The site considered here, on the co-chaperone DjlA N-terminal domain-containing protein, poses a problem of mixed chemistry. Its helices and loops set hydrophobic side chains among amides, hydroxyls and acids. A binder has to cover nonpolar surface while making up for the water it strips from polar neighbours.

Target sequence: MFIQNLDKKQQSALLYLAKEMINADKKLHDNEASIYTLLESQVYTSVSPESITIDELNILFESNRSKISLLLELIAVAHADGDYHNHENVLIRKYAKALNISAEKLSMLELWVSKQLSLSIEAQELFNQ

Starting design, a 63-residue minibinder: SKELDRQLKIIKKIIKELTRIQNARMASGADKDKKVTNLIDSMRIFLKFQYIVLLLKKKKEEQ

Predicted complex (target, then binder):
Amino acid sequence: MFIQNLDKKQQSALLYLAKEMINADKKLHDNEASIYTLLESQVYTSVSPESITIDELNILFESNRSKISLLLELIAVAHADGDYHNHENVLIRKYAKALNISAEKLSMLELWVSKQLSLSIEAQELFNQ
Amino acid sequence: SKELDRQLKIIKKIIKELTRIQNARMASGADKDKKVTNLIDSMRIFLKFQYIVLLLKKKKEEQ
């Protein structure tokens, strides 16, 4: 799981960025609260959100593994609301640019998340009437 | 629905337990067994996306 590729400081930034992305839509709070608490259940003990600026992202997330892990977690959070193509997409592109992750690489990560979600939807549909 | 809420709670609890198990394995060095680590990771990935699908299903029912 991608959260365990992150150290405590990186996990604190992940929680902060996830919260910022969720709040960008302003409205929805049940699904977004649920997915956020799922993230909290996976971080190390005593990890809490800590603010980070765009300029600090590439400093804190130096390795390719940490950058990809962060982006995959954020893309997954964005899909929990069912509305990935709005403010959340814009924020994720901004974060990827700050991390020096190419648009092509980001597209590959987005496709991977979409494939995972599609398989999970298909699994649910196989057992529905 | 109450059934969806129950399923969401169970999935979250399982993900939390799998995370606790892998953290303990990492602390002891047992995570060097890549087959078991890959199994735990595969289970958590699958459960996370099932969780998201159930969230979306719950939202659709509330419309």

Two binder helices meet this surface. The first runs past target Leu38, Gln42 and Gln4, while the second reaches from target Met1 across Ala76 and Leu117 to Asp81. All structures and changes in binding here are computed, with none measured. Each round mutates the running best, which is initially the starting design.

## Round 1: Positions 26 and 50

The binder mutations are Met26 to Leu and Gln50 to Ile. Met26, in helix 1, rests on target Gln4; Gln50, in helix 2, hydrogen-bonds to target Gln124 and the Ser120 backbone.

Evaluated together, they are predicted to hurt binding badly, and both are dropped. Leu26 only grazes target Tyr44, and Ile50 touches Ser120 without hydrogen bonding. Lost polar pairing may explain the drop, but neither mutation is isolated.

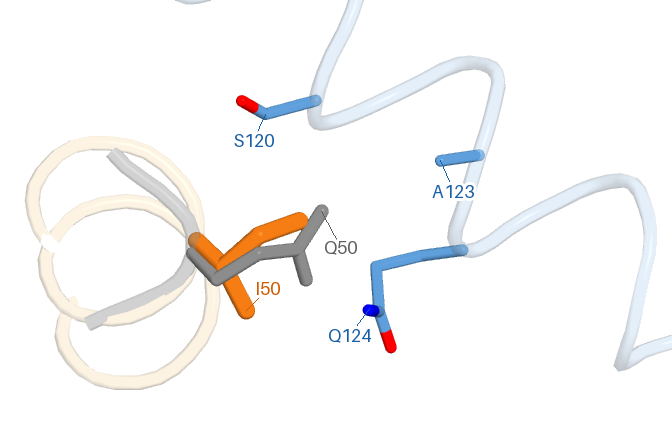
Gln50 to Ile, with the old side chain gray, the new one orange, and target Ser120, Ala123 and Gln124 blue. In every panel, a dashed line is a polar contact in that particular model; the discussion ignores those that don't recur across predictions.

## Round 2: Positions 12, 51, 55 and 56

This round combines Lys12 to Gln, Tyr51 to Asn, Leu55 to Met and Leu56 to Ile. Lys12 contacts target Thr37 and Leu38, Tyr51 meets target Ser34 and Leu38, Leu55 meets target Asn31 and Ser34, and Leu56 touches target Asp81.

The variant is predicted to lower affinity and is set aside. Met55 lies against target Ser34 and Ile35, but the other new side chains scarcely reach the target. Thinner packing is a plausible shared cause.

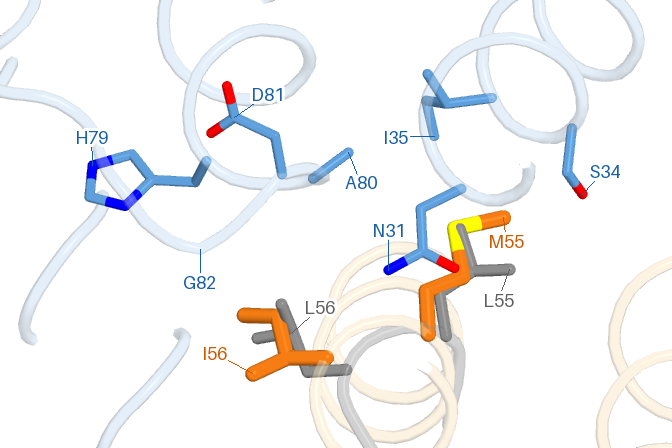
Leu55 to Met and Leu56 to Ile, with target Asn31, Ser34, Ile35 and Asp81.

## Round 3: Position 15

Ile15 to Val trims a helix 1 side chain that rests against target Leu38 and Gln42.

The expectation is that binding stays about the same, so the running best stands. Valine reaches the same partners, suggesting that isoleucine's extra carbon contributes little.

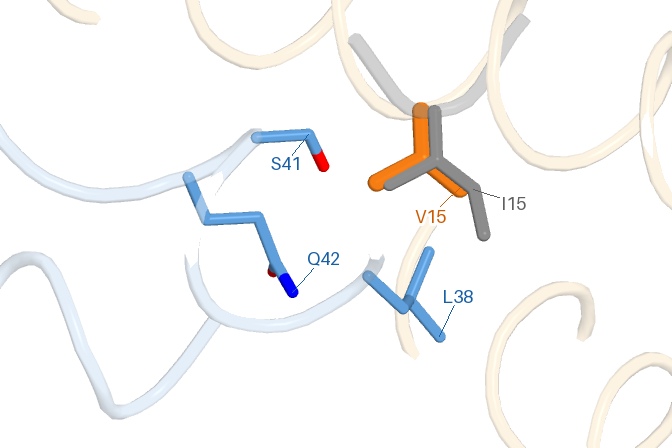
Ile15 to Val beside target Leu38, Ser41 and Gln42.

## Round 4: Positions 15 and 56

Ile15 to Val returns with Leu56 to Arg. Ile15 touches target Leu38 and Gln42, and Leu56, late in helix 2, touches target Asp81.

Judged against the running best, the predicted effect is neutral, and neither is kept. Val15 retains its partners, while Arg56 hydrogen-bonds to the side chain and backbone of target His79 and lies against Gly82. Binder Ile52 loses target Ile35, which may offset the new bonds.

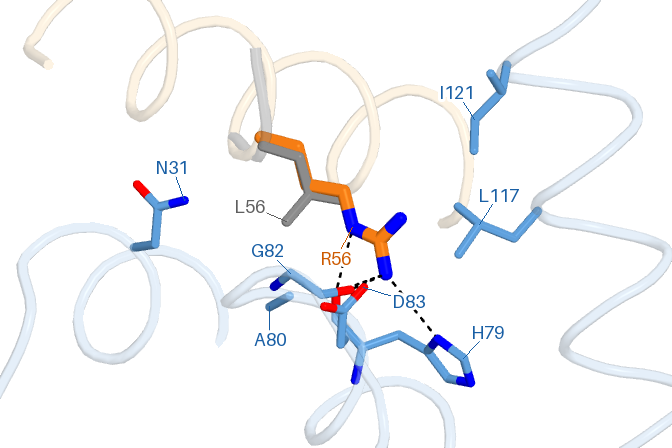
Leu56 to Arg near target His79, Ala80 and Gly82.

## Round 5: Position 12

Lys12 to Thr shortens a helix 1 residue that hydrogen-bonds to target Thr37 and lies along both Thr37 and Leu38.

In the calculation this neither helps nor hurts binding, and lysine stays. Thr12 keeps only the Leu38 contact, so the bond to Thr37 appears dispensable.

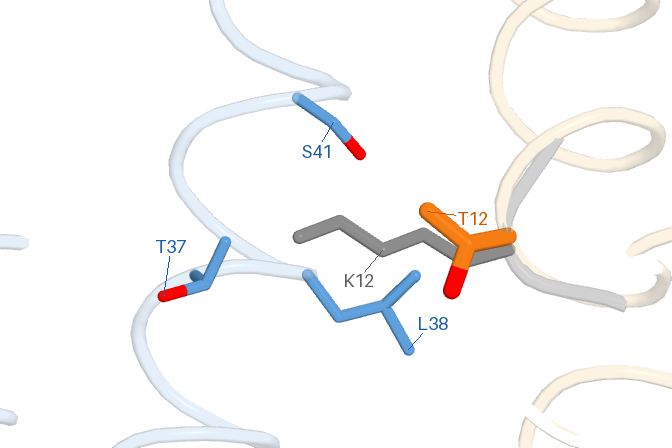
Lys12 to Thr beside target Thr37, Leu38 and Ser41.

## Round 6: Positions 44 and 56

Arg44 to Lys accompanies Leu56 to Arg on helix 2. Arg44 touches target Met1 and hydrogen-bonds to Gln4; Leu56 rests on target Asp81.

This variant is predicted to enhance affinity and becomes the running best. Lys44 keeps the old contacts and adds a hydrogen bond to target Gln42, while Arg56 again engages target His79 and Gly82. Since Arg56 brought no gain in round 4, Lys44 or the combination may be responsible, but Lys44 is not tested alone.

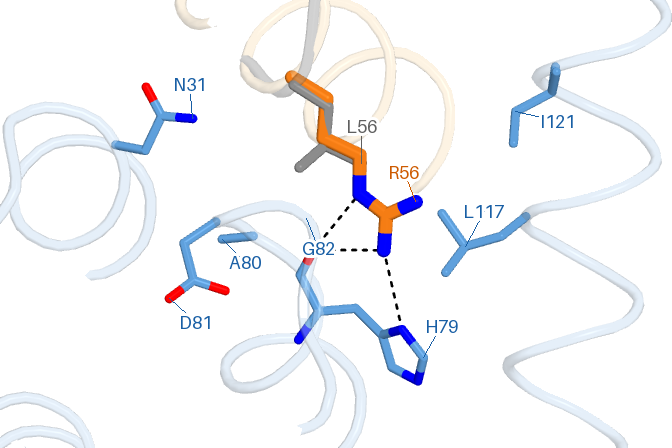
Leu56 to Arg with target His79, Asp81 and Gly82.

## Round 7: Position 15

Ile15 to Trp puts an indole ring where isoleucine meets target Leu38 and Gln42.

The prediction is that binding weakens greatly, so the mutation is discarded. Trp15 touches the same residues, but binder Thr19 and Asn23 lose their hydrogen bonds to target Gln4, and Thr19 leaves Gln42. The bulky ring probably displaces the adjoining stretch of helix 1.

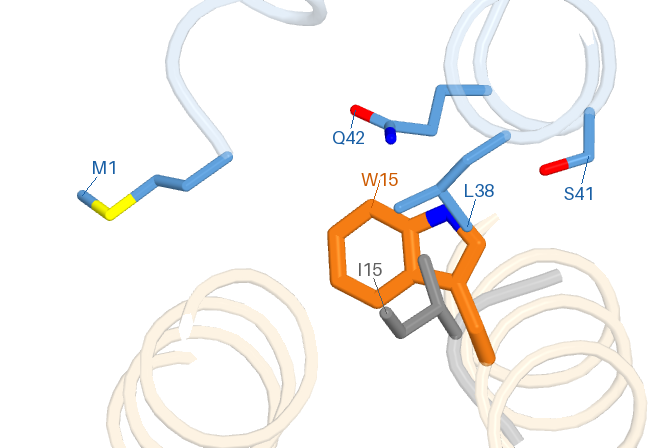
Ile15 to Trp among target Met1, Leu38, Ser41 and Gln42.

## Round 8: Position 49

Phe49 to Leu changes the middle of helix 2, where the ring sits among target Ala76, Trp112, Val113, Gln116 and Leu117.

Relative to the running best, the computed effect is a large reduction in binding, and phenylalanine stays. Leu49 touches target Met1, Gln116 and Leu117 but misses Ala76, Trp112 and Val113. Hydrophobicity alone seems insufficient: this pocket apparently needs the ring's reach and broad face.

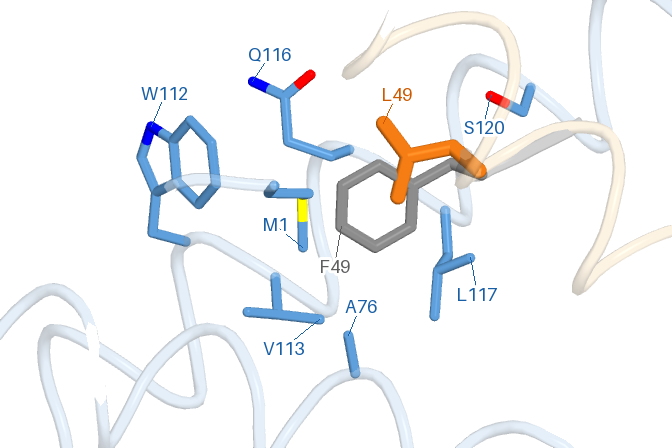
Phe49 to Leu with target Ala76, Trp112, Val113, Gln116 and Leu117.

## Round 9: Position 54

Leu54 to Gln places an amide at a helix 2 position that just brushes target Gln124.

Modelled binding is neither helped nor hurt, and the running best is unchanged. Gln54 makes equally faint contact, as might be expected at the rim of an interface.

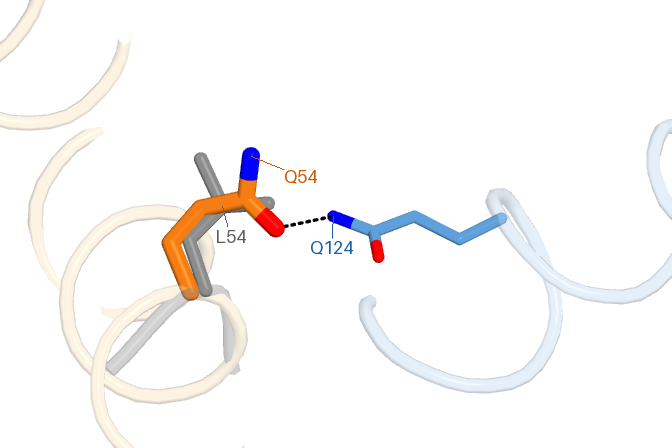
Leu54 to Gln beside target Gln124.

## Round 10: Positions 49 and 52

Phe49 to Asp is paired with Ile52 to Val. Phe49 occupies the pocket by target Trp112, and Ile52 contacts target Ile35, Ala76 and Leu117.

The pair is computed to lower affinity and is not kept. Asp49 hydrogen-bonds to target Gln116 and Ser120, Val52 touches target Ala80 and Leu117, and binder Val53 loses its packing. The new bonds probably cannot repay the lost nonpolar contact and the cost of desolvating a carboxylate, though each mutation's share is unknown.

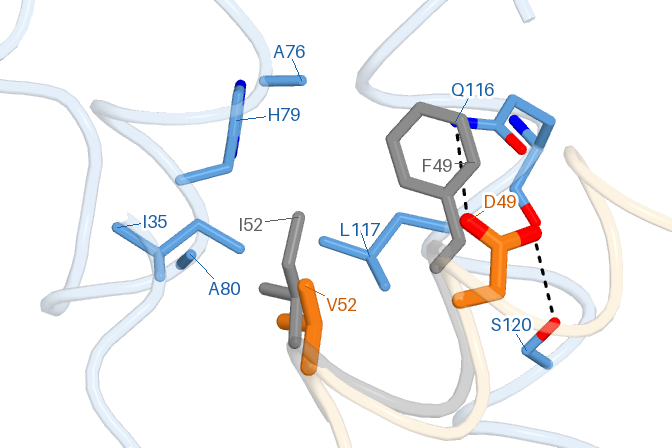
Phe49 to Asp and Ile52 to Val, with target Ala76, Ala80, Gln116, Leu117 and Ser120.

## Round 11: Position 54

Leu54 to Phe enlarges the side chain that skims target Gln124.

Binding is expected to remain much as it is, so leucine stays. The ring does settle against Gln124, yet an added contact at this edge seems to be worth little.

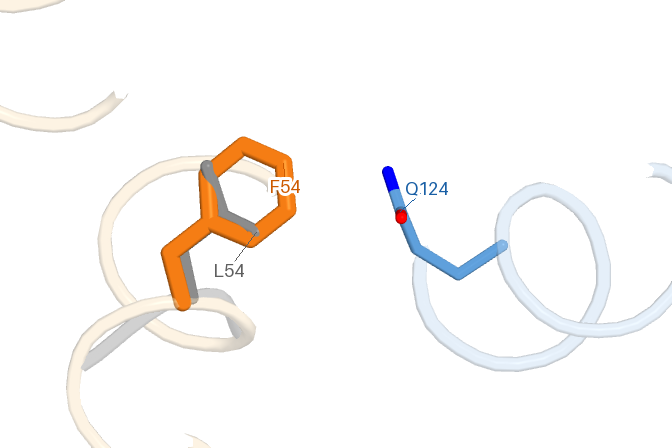
Leu54 to Phe beside target Gln124.

## Round 12: Positions 15, 16, 23 and 41

The mutations are Ile15 to His, Lys16 to Tyr, Asn23 to Met and Asp41 to Val. Ile15 meets target Leu38 and Gln42, and Lys16 meets target Ser41. Asn23 hydrogen-bonds to target Gln4 and touches Tyr44, while binder Asp41 grazes target Met1.

Against the running best, the predicted effect is reduced binding, and all are dropped. His15 keeps its partners, Tyr16 and Val41 make only marginal contact, and Met23 shifts to target Gln42. Losing hydrogen bonds to Gln4 may contribute, but no single cause can be assigned.

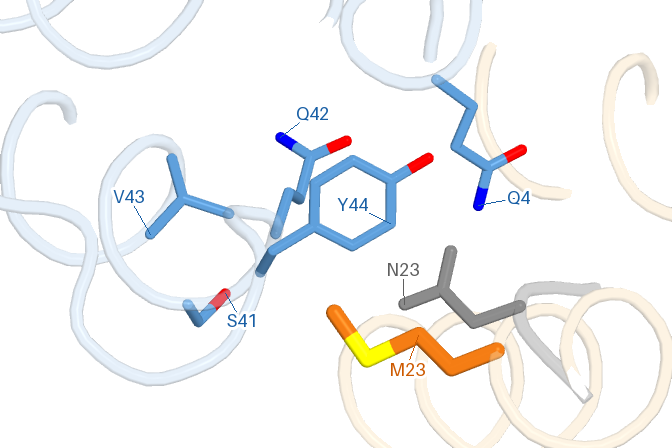
Asn23 to Met near target Gln4, Gln42 and Tyr44.

## Round 13: Positions 16 and 49

Lys16 to Thr comes with Phe49 to Val. Lys16 lies against target Ser41, and Phe49 spans the pocket from target Ala76 to Trp112.

The computed result is a severe loss of binding, and neither is retained. Thr16 hydrogen-bonds to Ser41, while Val49 reaches only target Gln116 and Leu117. An underfilled pocket would agree with round 8, although Thr16 could also play a part.

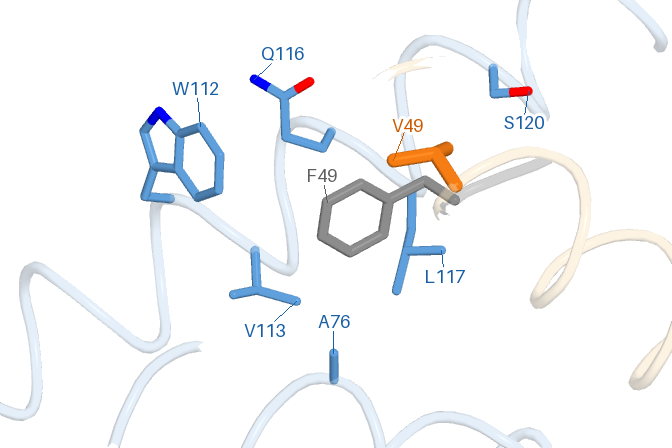
Phe49 to Val with target Ala76, Trp112, Val113, Gln116 and Leu117.

## Round 14: Position 19

Thr19 to Tyr alters a helix 1 residue that touches target Gln4 and Gln42 and hydrogen-bonds to Gln4 through its own backbone.

The variant is modelled as affinity-lowering, so threonine stays. Tyr19 keeps these contacts and adds a hydrogen bond to the target Met1 backbone. However, binder Ile15 loses target Leu38 and binder Phe49 loses target Ala76. Accommodating the ring may cost more than the added contacts return.

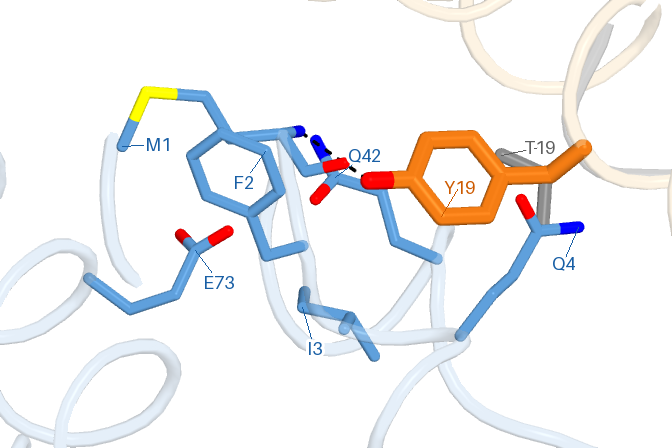
Thr19 to Tyr near target Met1, Gln4 and Gln42.

## Round 15: Positions 49, 50, 52 and 53

Helix 2 receives Phe49 to Gly, Gln50 to Leu, Ile52 to Phe and Val53 to Leu. Phe49 and Ile52 cover the patch around target Ala76 and Leu117, Gln50 hydrogen-bonds to target Ser120 and Gln124, and Val53 touches target Ser120 and Ile121.

The predicted effect is a large reduction in binding from the running best, which stands. This binder cannot be placed reliably on the target, so its contacts are unknown. Removing the ring and reshaping its neighbours plausibly spoils the fit, and glycine may also destabilize the helix.

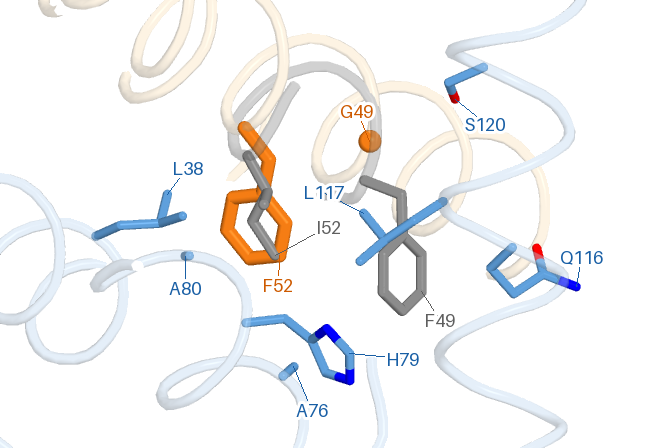
Ile52 to Phe and Phe49 to Gly, with target Ala76, His79, Gln116 and Leu117.

## Round 16: Position 48

Lys48 to Thr replaces a helix 2 residue that forms a salt bridge with target Glu73.

When evaluated, it is predicted to help binding, and it joins the running best. The salt bridge is gone, but Thr48 rests on target Met1, as does binder Phe49. Perhaps the lysine cost more to desolvate than its ion pair repaid, or the shorter residue lets Met1 fit more snugly.

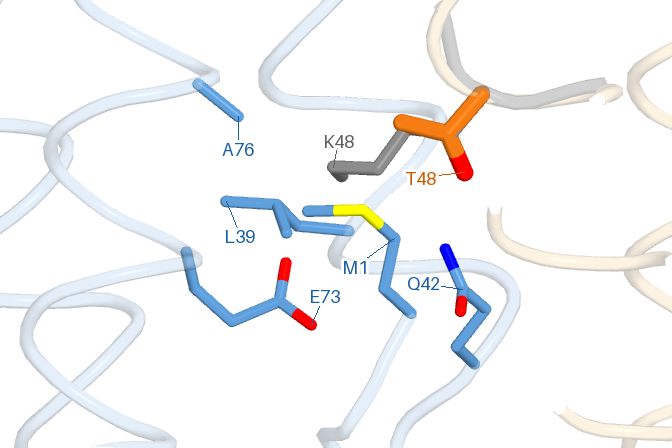
Lys48 to Thr with target Met1, Glu73 and Ala76.

## Round 17: Positions 12, 15, 51 and 58

This round combines Lys12 to Val, Ile15 to Val, Tyr51 to Phe and Lys58 to Arg. Lys12 contacts target Thr37 and Leu38, and Ile15 contacts target Leu38 and Gln42. Tyr51 now hydrogen-bonds to target Ser34 and lies on Ile35 and Leu38, while Lys58 has no lasting partner.

The variant is predicted to enhance affinity, and all its mutations carry forward. Val12 hardly reaches the target, Val15 keeps its partners, and Phe51 covers Ser34, Ile35 and Leu38. Arg58 hydrogen-bonds to target Asn31, Ser34 and the Asp30 backbone. Its guanidinium may take over the tyrosine's polar role while the ring preserves packing, but the gain belongs to the set.

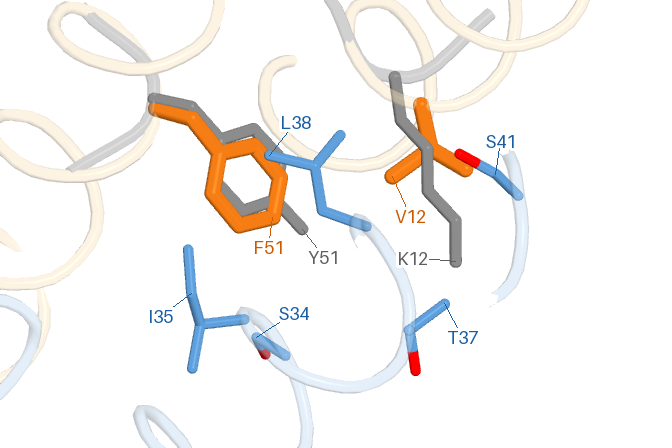
Tyr51 to Phe and Lys12 to Val, with target Ser34, Ile35, Thr37 and Leu38.

## Round 18: Positions 52 and 56

Ile52 to Lys is paired with Arg56 to Gln. Ile52 sits against target Ala76, His79 and Leu117, and Arg56 hydrogen-bonds to target His79 and Gly82.

The expectation is much weaker binding, so both are discarded. Lys52 touches target Ile35 and Ala76 and bonds to the Ala76 backbone, while Gln56 makes only glancing contacts. Burying a charge in a largely nonpolar patch and losing the arginine's bonds could both contribute.

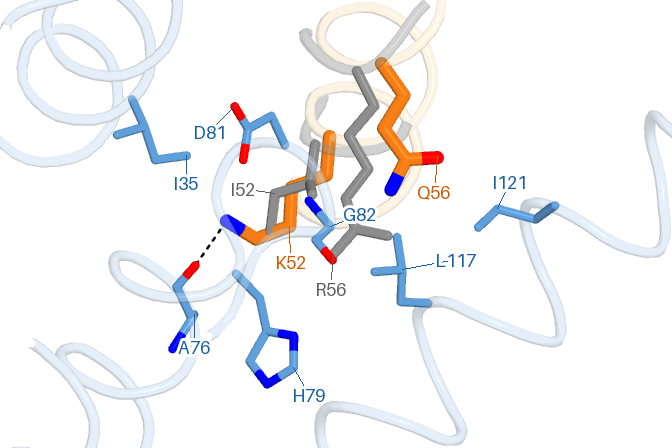
Arg56 to Gln and Ile52 to Lys, with target Ile35, Ala76, His79 and Gly82.

## Round 19: Position 15

Val15 to Tyr introduces a phenol where valine contacts target Leu38 and Gln42.

Compared with the running best, the computed effect is a reduction in binding, and valine stays. Tyr15 keeps those partners and hydrogen-bonds to the target Met1 backbone, but binder Lys44 no longer lies against Gln42. As with tryptophan, crowding is the likely difficulty.

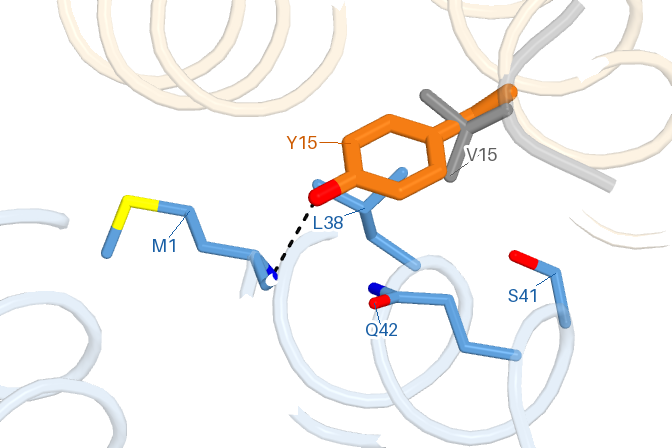
Val15 to Tyr among target Met1, Leu38, Ser41 and Gln42.

## The resulting design

The overall best is the design from round 17, predicted to bind far better than the start, with a confidently modelled interface. It carries Lys12 to Val, Ile15 to Val, Arg44 to Lys, Lys48 to Thr, Tyr51 to Phe, Leu56 to Arg and Lys58 to Arg.

Final sequence: SKELDRQLKIIVKIVKELTRIQNARMASGADKDKKVTNLIDSMKIFLTFQFIVLLRKRKKEEQ

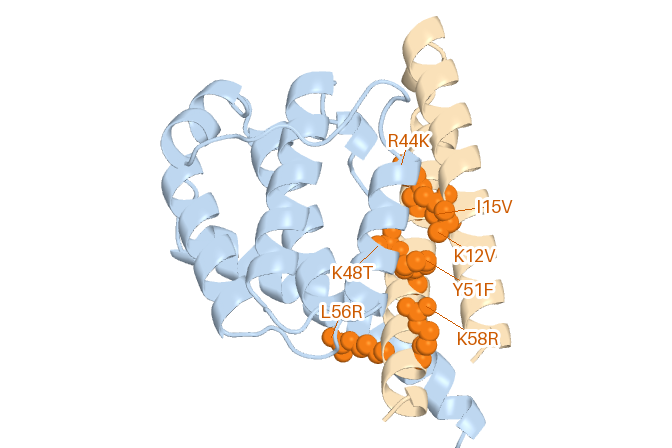
The final complex, with the target pale blue, the binder pale orange, and side chains that differ from the start as orange spheres.

## What this target wants

The predictions favor a hydrophobic core on binder helix 2. Its clearest requirement is Phe49, reaching target Trp112, Val113 and Leu117; every variant with something smaller there fares worse. Ile45, Phe51, Ile52 and Val53 extend that surface, and at position 48 threonine against target Met1 is preferred to a salt-bridging lysine.

Around the core, the favored design supplies hydrogen bonds: Lys44 to target Gln42, Gln50 to target Gln124, Arg56 to target His79 and Gly82, and Arg58 to target Asp30, Asn31 and Ser34. Support for these comes from combined mutations, so their individual worth is less certain, as is the case against a charge at position 52.

Binder positions 12 and 54 appear tolerant. Where helix 1 meets target Leu38 and Gln42, the predictions favor compact side chains, valine or isoleucine at 15 and threonine at 19. They argue against large aromatic rings at either position, even when a ring brings a new hydrogen bond.